User: A proline sits at the start of a helix in this target, malonyl-[acyl-carrier protein] O-methyltransferase from Marinobacter. How does a 70-residue minibinder meet it?
Target sequence: MNAATEIVHAPASEPARISTGSKESIARGFGGASQTYDTAARLQKCMGDTMLAWLPEHFRPDSILDLGCGTGWFTRKLAERFPEASLTGADLSPGMLTQSKACGPGHVSWLNADAEQLPLPDQSVDLIFSNLMIQWSNRPEVIFAECRRLLKPGGILAISTLLDGTLAELEAAWARADPGQPHVNRFARETDWQQLVNGVLPGVQHRAETIILPYNSPLALNRELKHLGAGYKGEQRRRTVTAPGRFKAMCQAYPKDEFGQVSASYRAGWQYWRKPV
Starting binder: MSRRSEDYLSEELKEEFSRRARKLVARGADKELDRYFESFIRDNDLTPEKEDQLFDASLDVYEEDERRRR

This is the structural model for those sequences.
């Protein structure tokens, strides 16, 4: 996955993760699985482009970390914008890094590592860019502290997340169809999130907005969420698949426009922080 | 090769499930479909990955039924 054809794996601090071997066996047969991911990732592209536009026009980083780089979409954009920078793409998923390396660019260092403990020196990075990774963490304060450790004085952190209000329509539809059962991931409340980040990164700037995306049907929404790895991740997911009649009831409860199209709301959050000199 | 076969629900099992599922969907018997879905998983010892595939097959049945009603 690295420019030298190898993925550097972080030492044993990686949290226990469920093997993705069952889904990875399908993906290994298809180079298109990662291409399908990139095509479906409208929200990720919108939110990452917003962060990229936030960077100062004359900013010239020597070293860049794309933290939670996924298939490397923004890794490639960062390489294009900052062609002289040393660029590292880090992700917890070896499968994502395999695809990122295959797509290039060839001069990027690819790192399989946990964002909570990165094998990189203190004050070694001028820019940390992280798009829609941190909302999956149980310990986001540790990740922010790691980012603070890695940044040089004057370095920039640009990071995006999803916040409470995300998928409110889906949550309401499930509440009608299957009361008392969780089906939608819980996201941090915006004020709680901002307080957490303020405590780790004094002077951080916050931005939030609701992004509404159209879908042809609740089924199309569900399939997109599964392809992005954004399906329900609560403890109950490990036990059973949702029964089809309950899913149908949710689809019937989901508000539709006159053409049968549905909307999903995403409460987007961004953090921009410049480490003091 | 055989690892990929092990990861996928056989077409025979998928069609067996879908055949009865179509009848249940046609008469709106959603709770009975759910009971059949759950018993089918148990009776065939489906792995979580195969459960996902069975779920997708059931959605295909619903989509087929919706097309017929249009």
């Amino acid at each position: 996955m690295n420019a030298a054809t190898e993925i550097v794996h972080a030492p044993a601090s990686e949290p226990a993760r469920i093997s993705t071997g069952s889904k990875e066996s399908i993906a290994r047969g298809f180079g298109g699985a990662s291409q399908t991911y990139d095509t479906a990732a409208r929200l990720q592209k919108c939110m990452g482009d917003t962060m990229l536009a936030w960077l100062p026009e004359h900013f010239r980083p020597d070293s860049i970390l794309d933290l939670g780089c996924g298939t490397g979409w923004f890794t490639r954009k960062l390489a294009e914008r900052f062609p002289e920078a040393s660029l590292t793409g880090a992700d917890l998923s070896p499968g994502m890094l395999t695809q990122s390396k295959a797509c290039g660019p060839g001069h990027v260092s690819w790192l399989n590592a946990d964002a909570e403990q990165l094998p990189l020196p203190d004050q070694s990075v001028d820019l940390i860019f992280s798009n829609l990774m941190i909302q999956w963490s149980n310990r986001p304060e540790v990740i922010f502290a790691e980012c603070r450790r890695l940044l040089k004085p004057g370095g920039i952190l640009a990071i995006s997340t999803l916040l409470d209000g995300t998928l409110a329509e889906l949550e309401a539809a499930w509440a009608r169809a299957d009361p008392g059962q969780p089906h939608v991931n819980r996201f941090a409340r915006e004020t709680d999130w901002q307080q957490l980040v303020n405590g780790v990164l004094p002077g951080v700037q916050h931005r939030a907005e609701t992004i509404i995306l159209p879908y042809n049907s609740p089924l199309a929404l569900n399939r997109e969420l599964k392809h992005l790895g954004a399906g329900y991740k609560g403890e109950q997911r490990r036990r059973t698949v949702t029964a089809p009649g309950r899913f149908k009831a949710m689809c019937q409860a989901y508000p539709k426009d006159e053409f049968g199209q549905v909307s999903a709301s995403y409460r987007a959050g961004w953090q921009y922080w410049r480490k003091p000199v | 090769m055989s690892r990929r076969s092990e990861d996928y629900l056989s077409e025979e099992l998928k069609e067996e499930f879908s055949r009865r599922a179509r009848k249940l969907v046609a008469r709106g018997a959603d709770k009975e479909l759910d009971r059949y879905f759950e018993s089918f998983i148990r009776d065939n010892d489906l792995t979580p990955e195969k459960e996902d595939q069975l779920f997708d097959a059931s959605l295909d049945v619903y989509e087929e039924d919706e097309r017929r009603r249009r």

Reply: The binder's second and third helices surround that proline, P244, with L33, F37, F55, S58 and Y62. Binder D34 hydrogen-bonds to the target backbone just beyond it, and other acidic residues pair with target R223, K226, R246 and K248. All structures and binding outcomes here are computed, and none has been measured.

User: True or false: making D34->Y, D52->W and F55->M together changes predicted binding very little.

Reply: False; it deteriorates sharply. No reliable pose emerges, so the new contacts are unknown. D34 bonds to the backbone of target G245 and R246, and F55 covers T242, P244 and F247, so disturbing either could be costly. D52 only grazes the target.

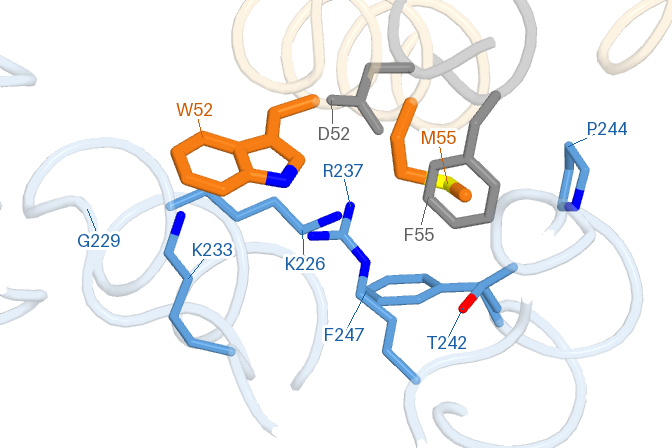
F55->M and D52->W near target K226, T242, P244 and F247, with old side chains gray, new ones orange and target residues blue. Dashes in these pictures mark polar contacts in a single prediction; a bond that most other predictions lack is treated as absent in the text.

User: In the model, do R3->E and D34->N tighten or loosen the complex?

Reply: They loosen the modelled complex. Position 3 has no stable contact either way. N34 keeps the hydrogen bond to target G245 but loses the one to R246, and binder E51 leaves V241. A helix's first turn exposes backbone NH groups, which probably suit charged aspartate better than neutral asparagine.

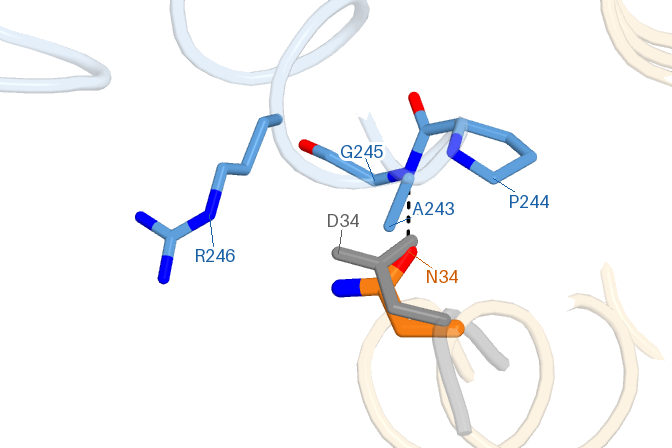
D34->N beside target A243, G245 and R246.

User: Do D52->M, L59->D and E63->Y improve or spoil binding?

Reply: They are predicted to spoil it, and the pose shifts. M52 reaches target R238, D59 pairs with K226, and Y63 lies against L219, A220 and R223. However, the salt bridge from position 63 to R223 goes, as does D34's bond to R246. Placing a charge against target F247 may also be unfavorable.

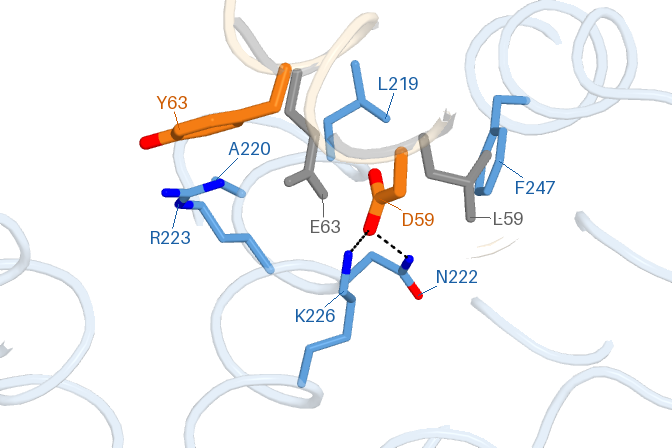
L59->D and E63->Y near target L219, R223, K226 and F247, with the old binder laid onto the new pose.

User: After R3->E, D34->N and F55->L, does the binder bind more or less avidly?

Reply: Less avidly, the prediction suggests. E3 stays clear of the target, and N34 again misses R246. L55 holds target P244 and F247 but gives up T242. The first two changes fare poorly without it, so leucine's own effect is unclear.

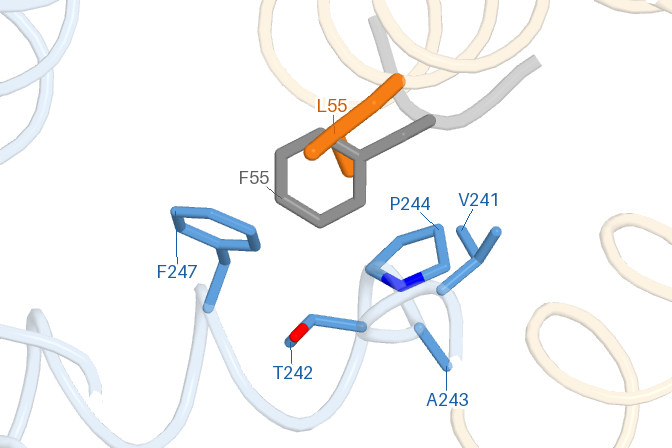
F55->L beside target T242, P244 and F247.

User: What is your verdict on P48->W, E51->Q and Y62->F: help, hindrance or neither?

Reply: A predicted help, and this variant becomes the running best. Where P48 has no lasting contact, W48 rests against target R238 and V241. Q51 keeps V241, F62 keeps P244 and K248, and binder D52 gains a salt bridge to K226. Tryptophan's added surface is a plausible reason, though the three changes arrive together.

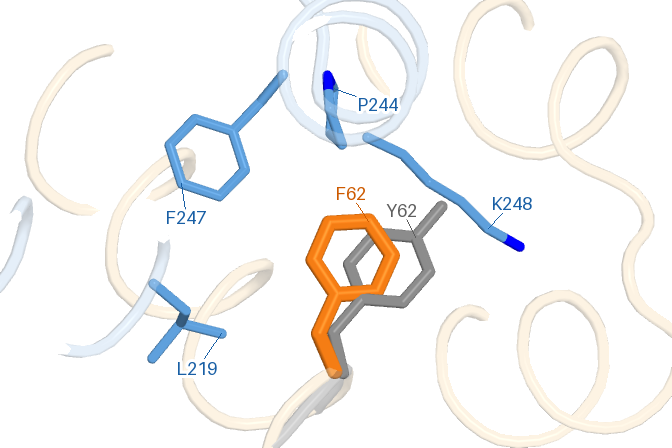
Y62->F near target P244 and K248, with the old binder laid onto the new pose.

User: Predict the consequence of D34->P and D52->V for target engagement.

Reply: Probably far weaker engagement than the running best, with no dependable pose. Proline cannot replace D34's side-chain hydrogen bond to target G245 and may distort the binder's helix. Valine cannot keep D52's salt bridge with K226.

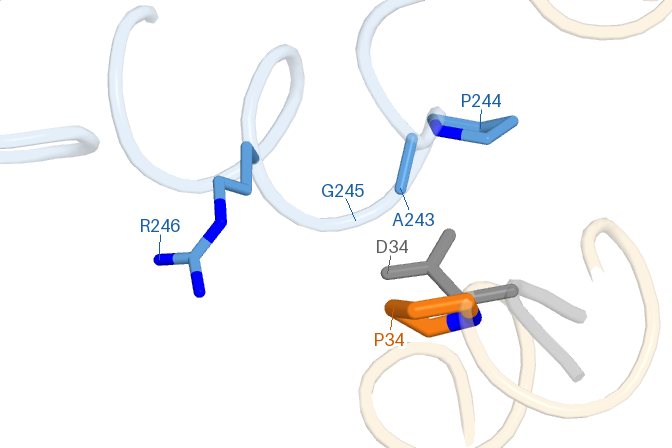
D34->P beside target A243, G245 and R246.

User: True or false: D30->Y and F55->L leave predicted binding about the same.

Reply: False; it improves, and both changes join the running best. Y30 gives up the salt bridge to target K248 but stays against it, perhaps laying its ring along the lysine's carbon chain. L55 keeps P244 and F247 without T242, and binder F62 now reaches L219. Neither change can take sole credit.

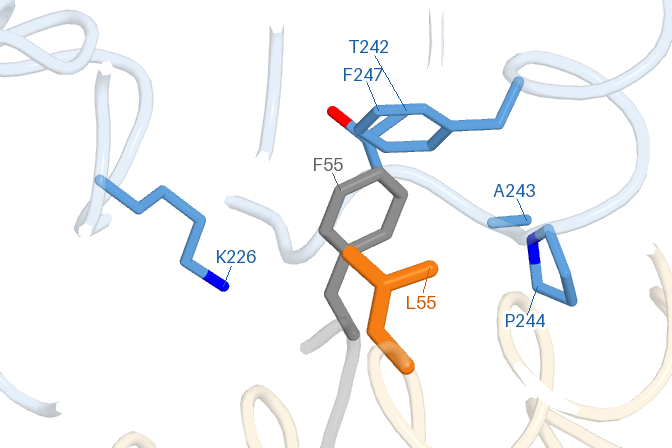
F55->L among target T242, P244 and F247.

User: Do L33->I, D34->V and F37->E tighten or loosen the modelled complex?

Reply: They loosen it greatly, leaving no trustworthy pose. In the running best, L33 touches target P244, D34 bonds to G245, and F37 covers V241, A243 and P244. Valine cannot supply that bond, and glutamate would bring charge to a nonpolar patch.

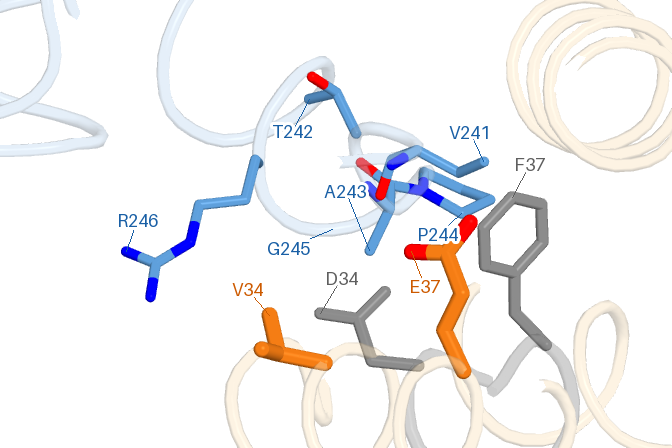
F37->E and D34->V near target V241, A243, P244 and G245.

User: Do M1->I, D60->L and E66->Q improve or spoil binding?

Reply: They seem to do neither in the prediction, so they are not carried forward. Position 1 stays out of the interface. L60 merely brushes target R223, where D60 forms a salt bridge, and Q66 loses E66's pairing with K248. These bridges look dispensable, perhaps because water competes for exposed charges.

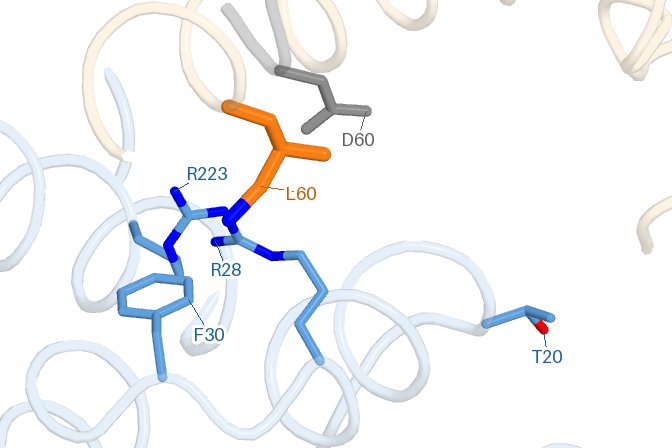
D60->L with target R223, T20, R28 and F30.

User: With D34->L and F37->R, is binding more or less avid?

Reply: Much less avid, by prediction, and the binder finds no convincing placement. Leucine cannot accept the hydrogen bond from target G245, while arginine replaces the ring over V241, A243 and P244 with a flexible, charged chain. Both may contribute.

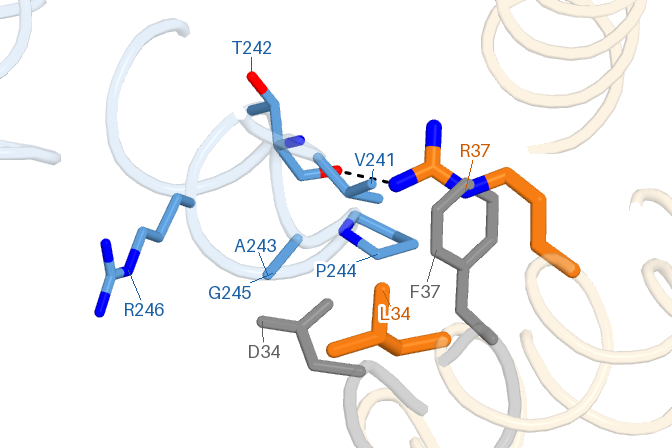
F37->R and D34->L near target V241, A243, P244 and G245.

User: Are Y30->D, W48->P and S58->N a help, a hindrance or neither?

Reply: A large hindrance in the model. D30 regains its salt bridge to target K248, but P48 only skims V241 and loses R238. N58 touches P244 as serine does. Losing the two aromatic side chains probably matters, though asparagine may also fit poorly.

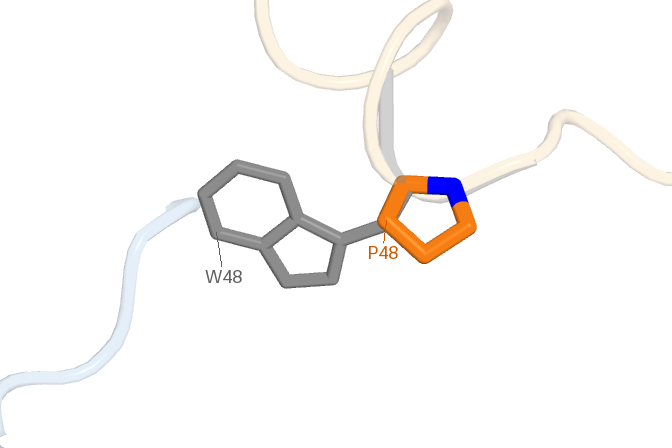
W48->P, with the old binder laid onto the new pose and no target residue close enough to draw.

User: Predict what L33->Y, D34->V and L55->M do to engagement.

Reply: Probably much weaker engagement, with no credible pose. L33 and L55 both meet target P244, and tyrosine might crowd it. Valine again removes the hydrogen bond to G245, so the other two changes cannot be judged separately.

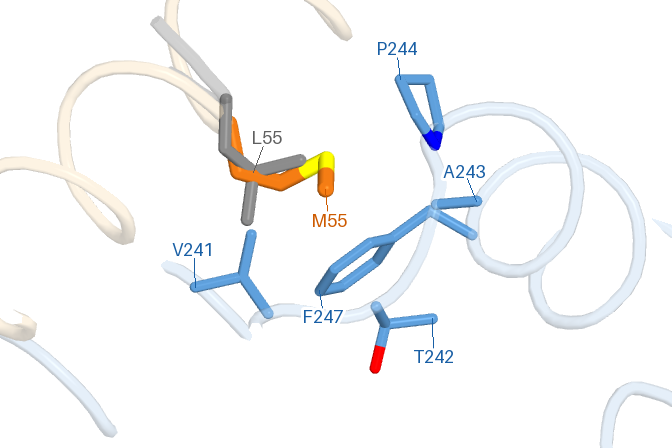
L55->M beside target P244 and F247.

User: True or false: F37->R and D52->E make little difference to predicted binding.

Reply: False; it deteriorates. R37 hydrogen-bonds to the backbone of target V241 and still touches P244, but loses A243. E52 rests on V241 instead of pairing with K226, and binder F62 leaves L219. The new bond apparently does not repay these losses.

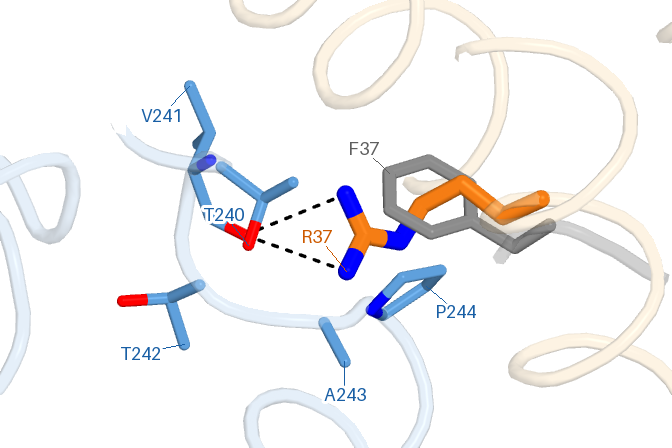
F37->R near target V241, A243 and P244.

User: Do L55->A and S58->I tighten or loosen the complex?

Reply: They loosen the modelled complex considerably. A55 loses target P244 and F247 and scarcely reaches V241, while I58 keeps serine's contact with P244. Binder L59 and F62 gain contacts with R223 and F247 respectively. Alanine probably leaves a gap, and branched isoleucine may crowd the proline.

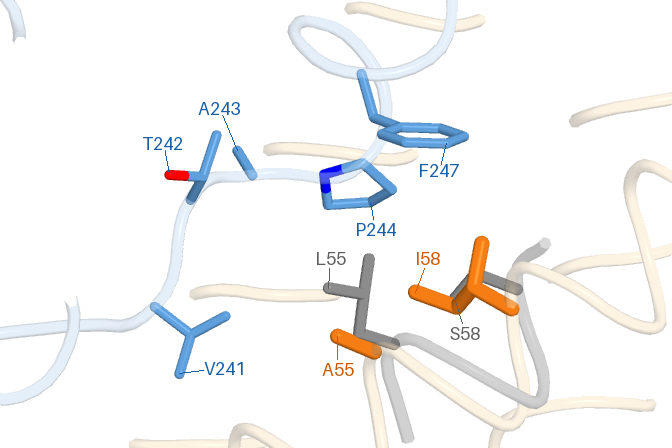
L55->A and S58->I near target V241, P244 and F247.

User: Do F37->L, D56->Y and E63->R improve or spoil binding?

Reply: They are expected to spoil it. L37 retains target P244 but not V241 or A243. Y56 hydrogen-bonds to N222 and leans on K226, losing the salt bridge there. R63 puts a positive charge near R223, likely turning attraction into repulsion.

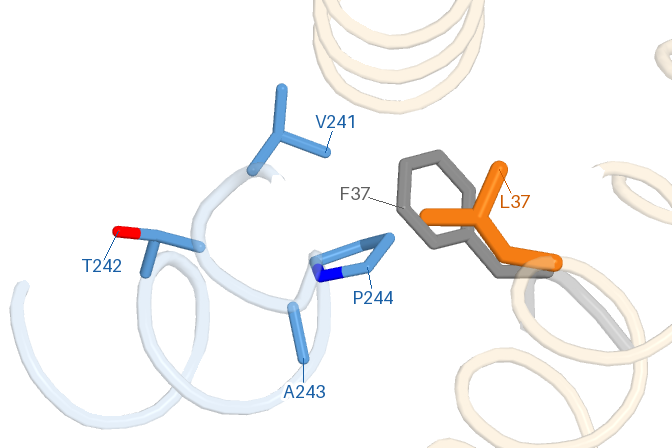
F37->L beside target V241, A243 and P244.

User: After L59->S and F62->L, does the binder hold on more or less avidly?

Reply: Less avidly, according to the model. S59 keeps target L219 but loses F247. L62 meets L219, P244 and K248 just as phenylalanine does. Both side chains are smaller, so they probably bury less nonpolar surface.

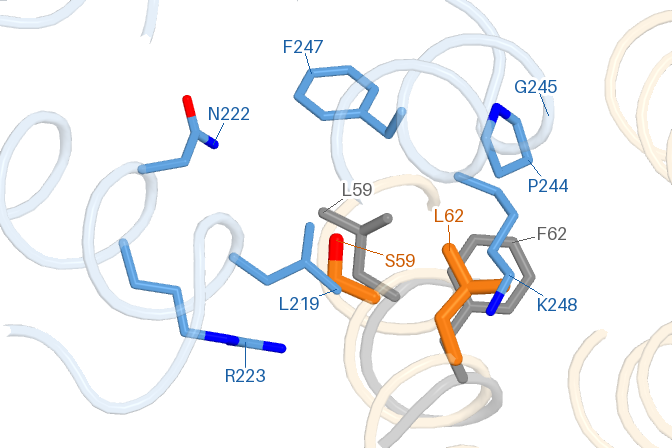
F62->L and L59->S near target L219, P244, F247 and K248.

User: Which design is best overall?

Reply: The one carrying D30->Y, P48->W, E51->Q, F55->L and Y62->F. Its predicted binding is far better than the starting design's, and its interface is modelled with confidence.
Final binder: MSRRSEDYLSEELKEEFSRRARKLVARGAYKELDRYFESFIRDNDLTWEKQDQLLDASLDVFEEDERRRR

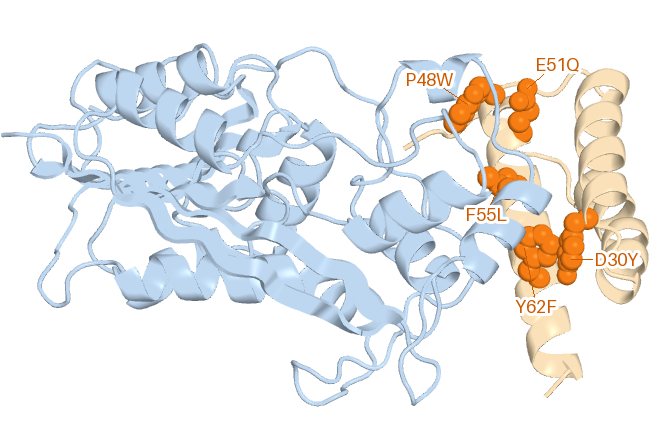
The whole final complex, with the target pale blue, the binder pale orange and side chains that differ from the start as orange spheres.

User: What does this target want from a binder?

Reply: The predictions favor a close, largely nonpolar fit around target P244 and F247, built from binder L33, F37, L55, L59 and F62, with a small serine at 58. They favor aspartate at 34 to hydrogen-bond to the backbone of G245; every variant replacing it fares worse, although each also carries other changes.

At the edges, they favor aromatic side chains, with W48 against target R238 and V241 and Y30 against K248. Acidic D52, D56 and E63 suit target K226 and R223, while the salt bridges from D60 and E66 appear optional.

Since changes come in groups, these preferences are inferences. The predictions argue against nonpolar or bulky residues at 34, charged or smaller ones at 37, alanine at 55, polar residues at 59, and a positive charge facing target R223.